Substitutions in a minibinder against a YlbF family regulator

The target is a YlbF family regulator from Verrucomicrobiota.

Target sequence: MDTGLESGPVLEKTIELCEAIVSQPAFAALRRDIDTFMGDNEAMQLYRDVAEKGQELSFKQQSGAGLTLEDISSFEQQRENLLRNNVARAFIEAQQQLNRVQQNVTRYINKTFELGRVPGPEDFGSCGPECSCGG

Starting minibinder sequence: SEALLRALKSMPPRAAFRIAAQLANQALEELLEVIEEEEEEEEEEDEEEEERMYELWRIAFSYFSIFLIAFDLYKAAQ

Folding the sequences together gives this model.
Amino acid sequence: MDTGLESGPVLEKTIELCEAIVSQPAFAALRRDIDTFMGDNEAMQLYRDVAEKGQELSFKQQSGAGLTLEDISSFEQQRENLLRNNVARAFIEAQQQLNRVQQNVTRYINKTFELGRVPGPEDFGSCGPECSCGG
Amino acid sequence: SEALLRALKSMPPRAAFRIAAQLANQALEELLEVIEEEEEEEEEEDEEEEERMYELWRIAFSYFSIFLIAFDLYKAAQ
Repeated sequence: MDTGLESGPVLEKTIELCEAIVSQPAFAALRRDIDTFMGDNEAMQLYRDVAEKGQELSFKQQSGAGLTLEDISSFEQQRENLLRNNVARAFIEAQQQLNRVQQNVTRYINKTFELGRVPGPEDFGSCGPECSCGG
Repeated sequence: SEALLRALKSMPPRAAFRIAAQLANQALEELLEVIEEEEEEEEEEDEEEEERMYELWRIAFSYFSIFLIAFDLYKAAQ
């Protein structure tokens, strides 16, 4: 059932929101970080090492084996090696910022349907769903 | 994405770490295949192919970030 997004002000504002999202500095930073990664074999190898280690541990879990403390410590060490690399750290921070933007947008949308009104900052702070201003 | 992270937080940390690791590696493998194919071709890449590569990188980074969060959740549960 397609309603509310065929045309009209909701679609117009949604497009404006998308434009604001892609204008975030984190998007430009992420593209720059990708370019830097493609030219940095050491940063790429650190990234691959963490991804490969995670896959090894996931296969170990699937085969019925539990992860040992040494497995966890080894993964922690590889993650720390990656995070000490400035090139890798830059893309992680940019991606985390984009994740937070998406999370905040989603929270406002969900809260709007929950409250039946436009949420304000107080609806997300130490106040519960029933704030003094509305409910 | 945010929906994936929310789903991972709602399941046992052991399963969340396993699933996130698999998704991050699948995205990385797809990206590496595209990079390898482009390196084998001598050519002027058009704008569409360049944008596809950046899109695959953004997807891979997104899943990798979620995978690292899933590890933190698993570690905290130990």

All structures and outcomes here are computed predictions, and none has been tested by experiment.

The first trial makes the substitution E29L in helix 2 of the binder, where the glutamate has no lasting contact with the target. E29L makes for a binder predicted to be about as good as the starting design, which remains the baseline. The leucine finds no steady partner either, which probably explains why trading a charge for a hydrophobic group matters so little. Binder N25 loses its contacts with target A51 at no evident cost.

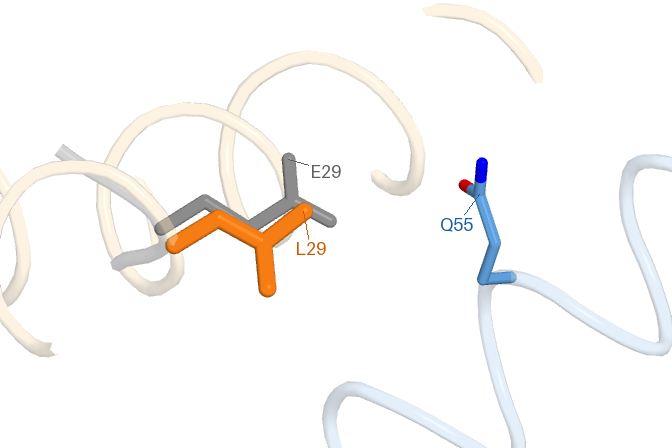
E29L near target Q55, with the old side chain in gray, the new one in orange and the target in blue. These views use one predicted model apiece and draw its polar contacts as dashes; the description keeps to bonds found in a majority of the models.

Trial 2 pairs W57E with K75Q, both in helix 3. Binder W57 lies against target I34, F37, M38 and M44, while K75 forms a salt bridge with target E76, close to R79. The variant should bind far less avidly than the baseline, and the prediction cannot place it reliably. A carboxylate facing a hydrophobic patch is the likelier cause, though the substitutions are not tested separately.

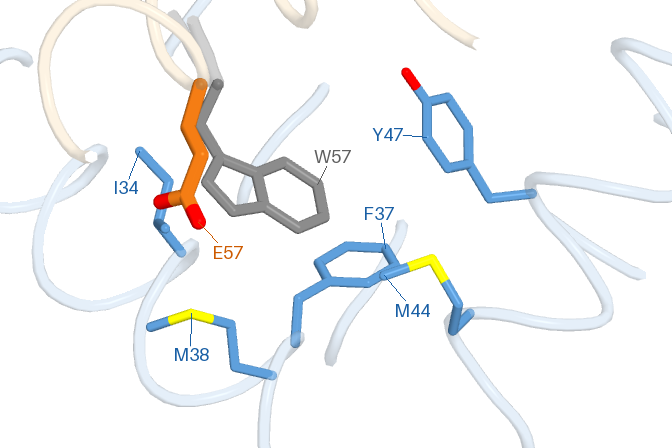
W57E, laid onto the earlier design's pose, with target I34, F37, M38, M44 and Y47.

Trial 3 combines R14P and F61P. In helix 2, binder R14 touches target Q61 and hydrogen bonds to the backbone of A65. In helix 3, F61 sits among target I34, F37, Y47 and F91. The pair is predicted to leave a much poorer binder than the baseline, with no dependable binding mode. Proline lacks the amide hydrogen that helical bonding needs, so either substitution could distort its helix, and F61P also removes an aromatic contact surface.

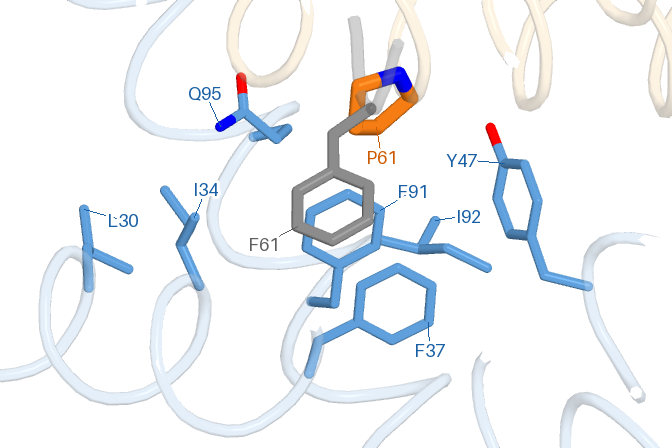
F61P among target residues including I34, F37, Y47 and F91.

Trial 4 introduces F17Y and E51K. Binder F17, in helix 2, rests on target L57 and L67, and E51, in helix 3, pairs with target R31. Modeling suggests that the binder loses a great deal of affinity. No trustworthy complex emerges, so the reasons are conjecture: the tyrosine hydroxyl may sit badly beside the leucines, and the lysine may repel the arginine.

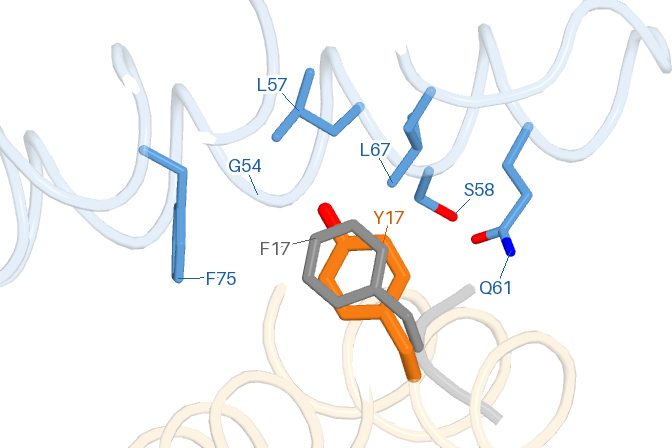
F17Y with target G54, L57, S58, Q61, L67 and F75.

Trial 5 makes N25H and S65E. Binder N25, in helix 2, touches target A51 and Q55 and hydrogen bonds to the A51 backbone. Binder S65, in helix 3, touches target Q95 and hydrogen bonds to N99. The pair is predicted to be favorable for binding, and both substitutions enter the baseline. H25 now lies against target E52 and Q55 and hydrogen bonds to Q55, while E65 keeps the bond to N99. Binder F61 also shifts from target I34 and F37 toward I92 and Q95. The imidazole may fit this polar surface better, but the gain cannot be assigned to either substitution alone.

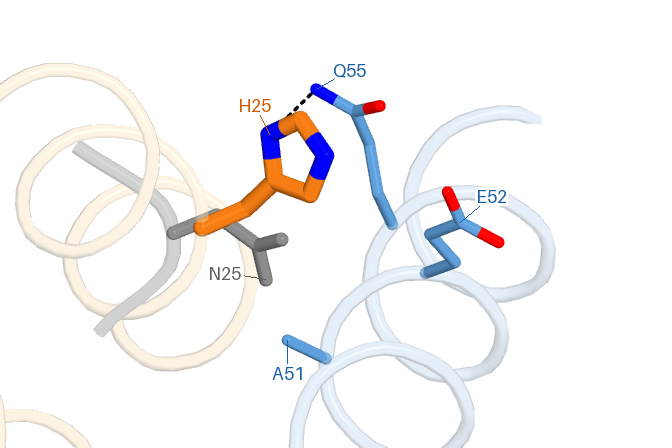
N25H beside target A51, E52 and Q55.

Trial 6 is F17M alone, replacing the ring that rests on target L57 and L67. In the prediction, F17M makes for a much worse binder than the new baseline. Methionine still reaches both leucines and adds target Q61, but binder R18 and A21 lose touch with target S58 and G54, respectively. A flexible chain may be unable to seat this stretch of helix 2 as the rigid ring does.

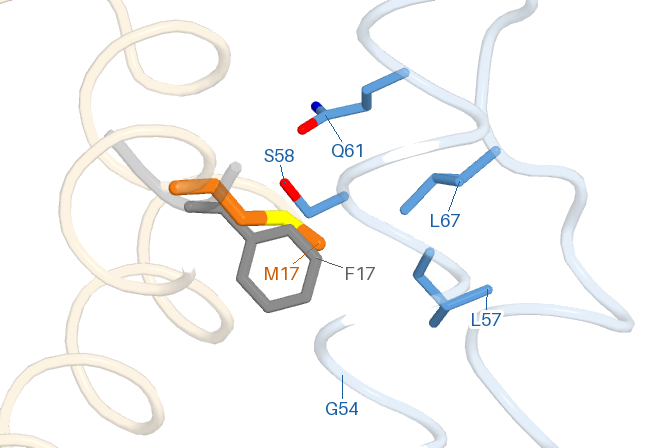
F17M with target G54, L57, S58, Q61 and L67.

Trial 7 puts another ring at the same leucine-facing position with F17H. This binder is expected to bind far less avidly than the baseline. Histidine leaves both leucines for target S58, and binder R14 loses its hydrogen bonds to the target backbone. Aromaticity alone seems insufficient, presumably because imidazole is too small and polar for this patch.

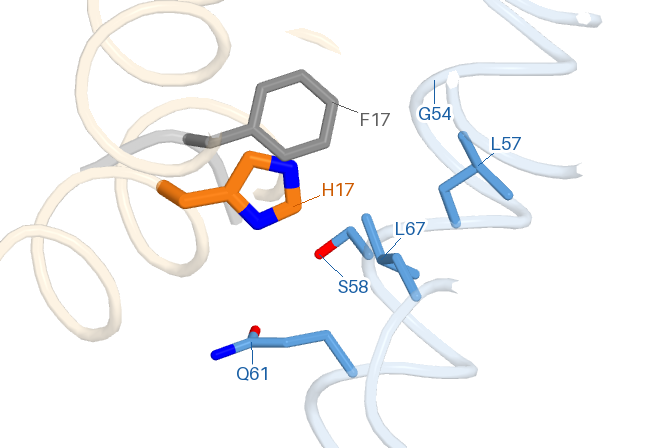
F17H with target G54, L57, S58, Q61 and L67.

Trial 8 combines F64D and L68A in helix 3. Binder F64 nestles against target Y47, V50 and L82, and L68, a turn along, meets target F75 and R79. Against the baseline, these are predicted to leave a far poorer binder, whose position on the target is uncertain. Burying a charge while shortening its hydrophobic neighbor plausibly undoes the packing here, although the share of each is unknown.

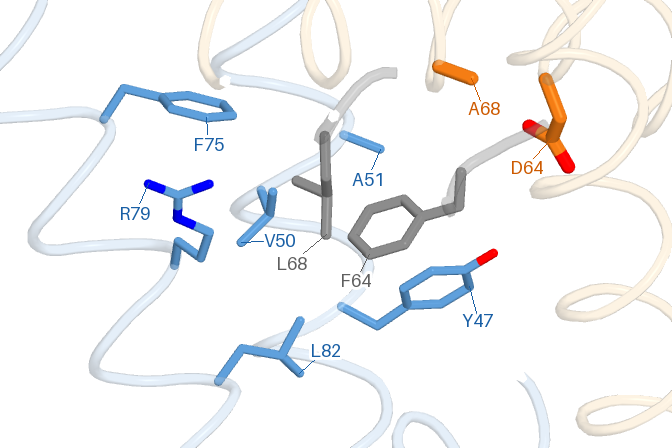
F64D and L68A, laid onto the earlier design's pose, with target Y47, V50, A51, F75, R79 and L82.

Trial 9 is W57F, where the baseline tryptophan covers target I34, F37, M38, M44 and Y47. Modeling suggests that the binder roughly retains its affinity, and the baseline stands. Phenylalanine keeps target I34, F37 and M38 and exchanges M44 and Y47 for F91, while the backbone of binder A60 gains a hydrogen bond to Y47. Read alongside trial 2, this suggests that the patch wants a large hydrophobic group without requiring an indole.

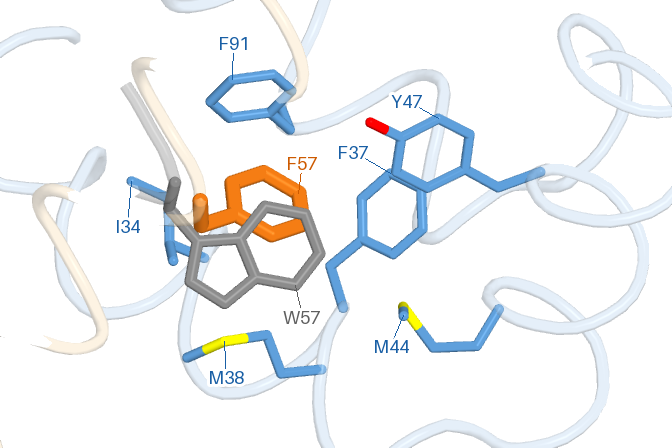
W57F among target I34, F37, M38, M44, Y47 and F91.

Trial 10 returns to the phenylalanine on target L57 and L67 with F17I. The substitution is computed to be strongly unfavorable for binding. Isoleucine only grazes target S58 and Q61, and binder A21 comes away from target G54. The short, branched side chain probably cannot reach the leucines. With methionine and histidine also faring badly, the site appears to need flatness, reach and hydrophobicity together.

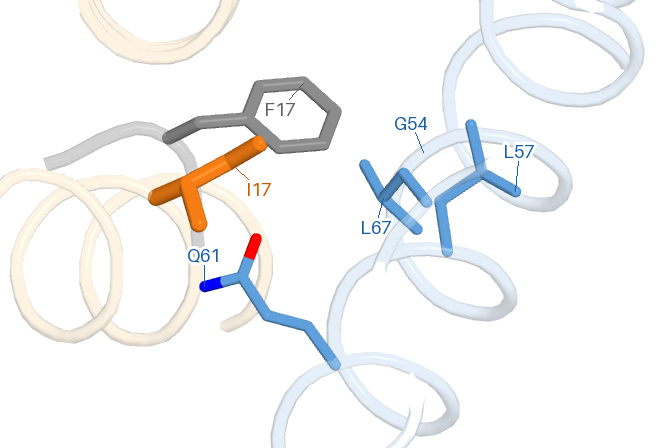
F17I with target G54, L57, Q61 and L67.

Trial 11 makes H25D, replacing the histidine that touches target E52 and hydrogen bonds to Q55. H25D makes for a worse binder in the model. Aspartate still touches Q55 but gives up both the hydrogen bond and the E52 contact. A short acidic side chain near a target glutamate is likely a poor match, which supports a useful role for the histidine.

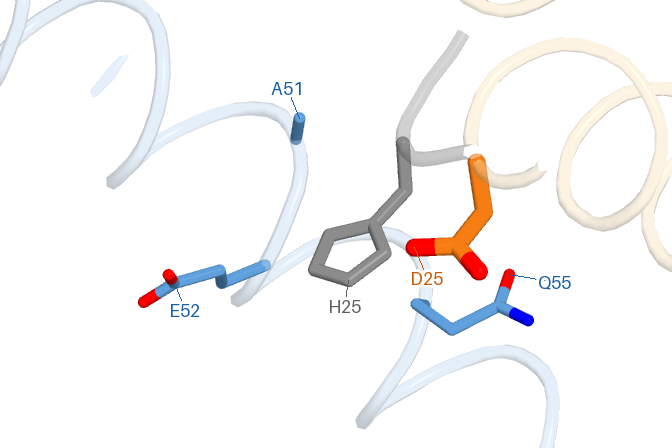
H25D beside target A51, E52 and Q55.

Trial 12 pairs I35A with L68F. Binder I35, in helix 2, touches target M38, and L68 lies on target F75 and R79. The variant should bind less avidly than the baseline, according to the prediction. Alanine loses M38, while phenylalanine keeps the leucine's partners and adds target V50 and L82, as binder F67 loses V50. Either the missing isoleucine or crowding among the rings could be responsible.

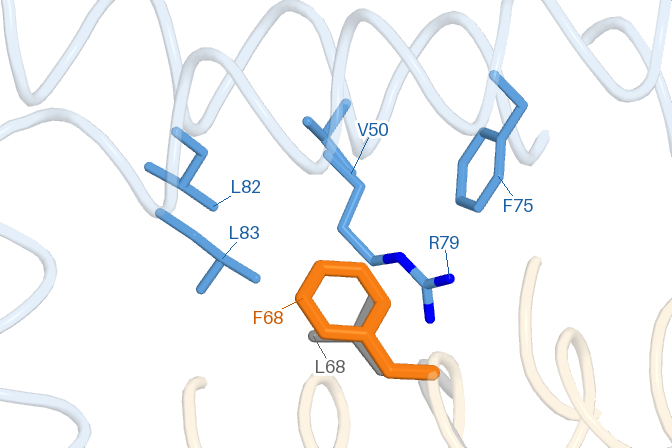
L68F among target V50, F75, R79, L82 and L83.

Trial 13 combines E51D and F71W in helix 3. Binder E51 forms a salt bridge with target R31, and F71 contacts target I72, F75, E76 and R79. The pair is predicted to leave binding about unchanged and is not carried forward. Aspartate preserves the salt bridge. Tryptophan keeps I72 and F75, hydrogen bonds to E76 and extends to target L57 and L67, but binder F17 loses L67. The larger ring may simply redistribute packing that already exists.

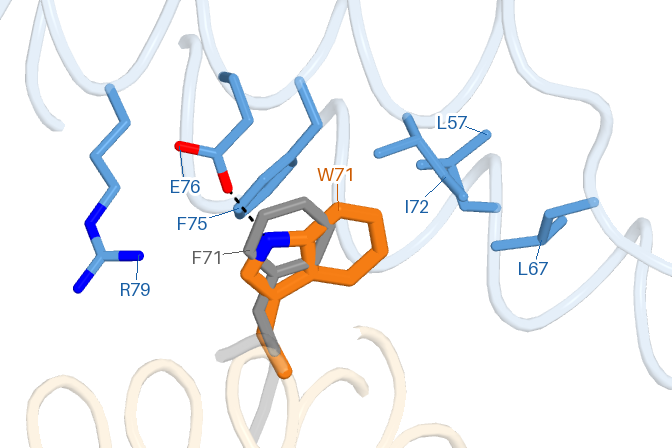
F71W with target L57, L67, I72, F75, E76 and R79.

Trial 14 reverses a charge with R14E. The baseline arginine touches target Q61 and hydrogen bonds to the backbone of Q61, G64 and A65. Modeling suggests that the binder gains affinity, and R14E joins the baseline. Glutamate retains only the packing against Q61, while binder R18 picks up target Q61 and binder Y54 picks up target M38. The contacts do not readily explain the gain, but they suggest that the arginine's hydrogen bonds are dispensable.

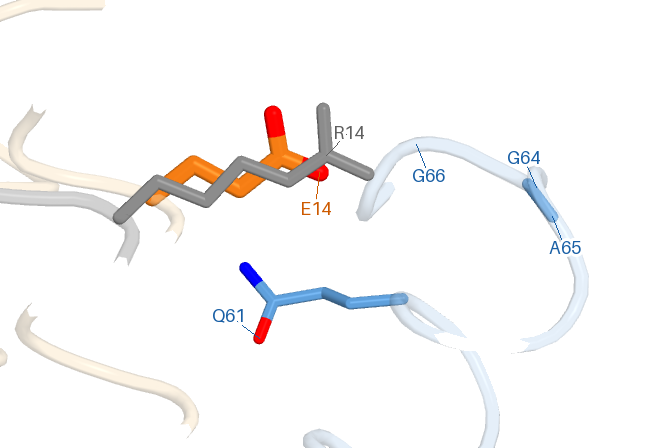
R14E near target Q61, G64, A65 and G66.

Trial 15 is M53K in helix 3, where the methionine just brushes target M38. M53K is predicted to be unfavorable for binding. Lysine makes fuller contact with M38, but binder Y54 loses that residue and binder R58 loses a hydrogen bond to target N99. A charge at the rim of the hydrophobic patch may disturb its neighbors.

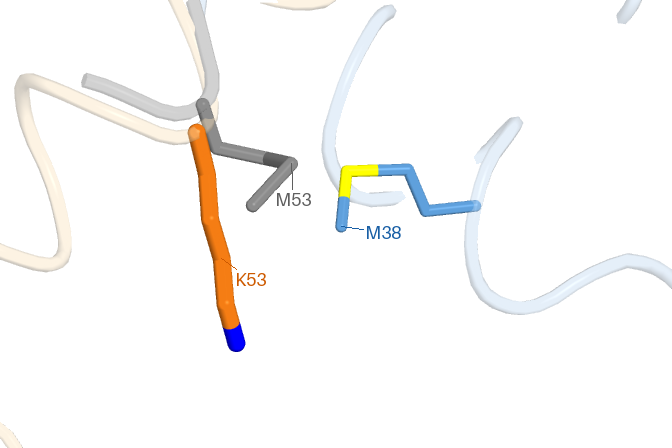
M53K beside target M38.

Trial 16 makes R18N and L32F in helix 2. Binder R18 lies along target S58, Q61 and Q62, and L32 touches target R48. Together they make for essentially unchanged predicted binding, so the baseline stays. Asparagine keeps S58 and Q62, phenylalanine adds target M44, and binder F17 loses target L67. Both substitutions may be harmless, or their effects may cancel.

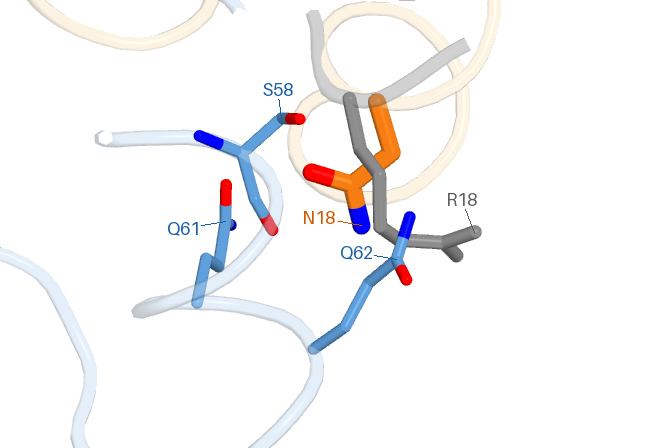
R18N with target S58, Q61 and Q62.

Trial 17 combines E14R with R18N. Binder E14 touches target Q61, and R18 spans target S58, Q61 and Q62. The variant is expected to bind less avidly than the baseline. The restored arginine touches Q61 without its former backbone hydrogen bonds, and asparagine touches S58 and hydrogen bonds to Q61 but loses Q62. Since R14E helps on its own, its reversal is the likelier cause, though R18N may contribute.

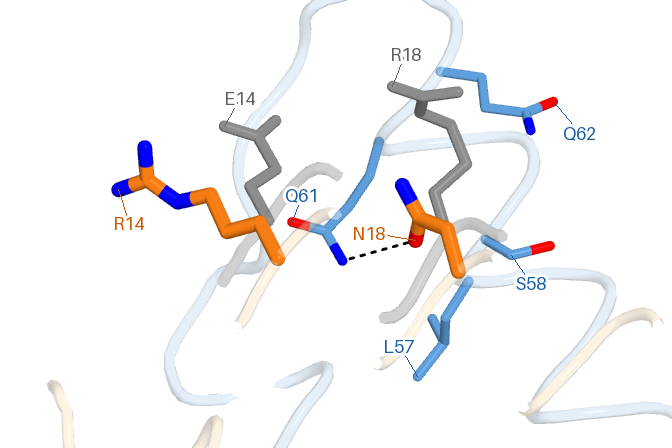
E14R and R18N with target L57, S58, Q61 and Q62.

The best design overall comes from trial 14 and carries R14E, N25H and S65E. It is predicted to bind far better than the starting design, and its interface is modeled with confidence.

Final sequence: SEALLRALKSMPPEAAFRIAAQLAHQALEELLEVIEEEEEEEEEEDEEEEERMYELWRIAFSYFEIFLIAFDLYKAAQ

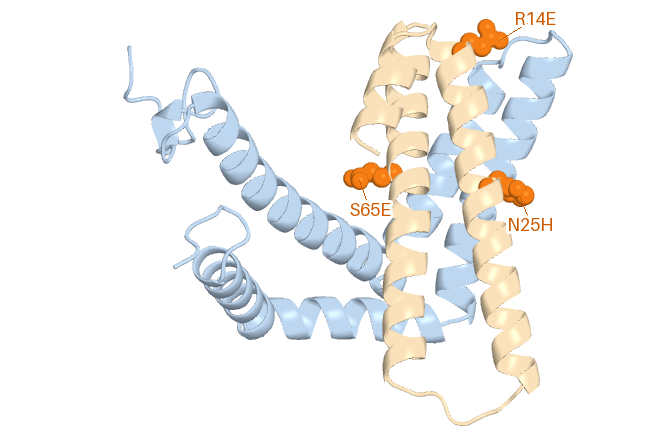
The whole final complex, with the target in pale blue, the binder in pale orange and the side chains changed by R14E, N25H and S65E as orange spheres.

The predictions favor a binder that lays a broad hydrophobic face across the target's helices. On helix 3, W57 covers the patch around target F37 and M38, F61 meets target I92 and Q95, and F64, F67, L68 and F71 cover the surface around target V50, F75 and L82. Phenylalanine serves about as well as tryptophan at binder position 57, and tryptophan appears tolerated at 71. On helix 2, position 17 is much stricter, favoring phenylalanine against target L57 and L67 over methionine, histidine or isoleucine.

At the polar margins, the predictions favor glutamate over arginine at binder position 14, and histidine at 25 beside target E52 and Q55, accompanied by glutamate at 65. Binder E29, D72 and K75 form modeled salt bridges with target R48, R79 and E76, respectively, though their individual worth is not established. The predictions argue against aspartate at binder position 25 and lysine at 53. On the less direct evidence of paired substitutions, they also argue against prolines in the interface helices, acids at 57 or 64, and trimming 35 while enlarging 68.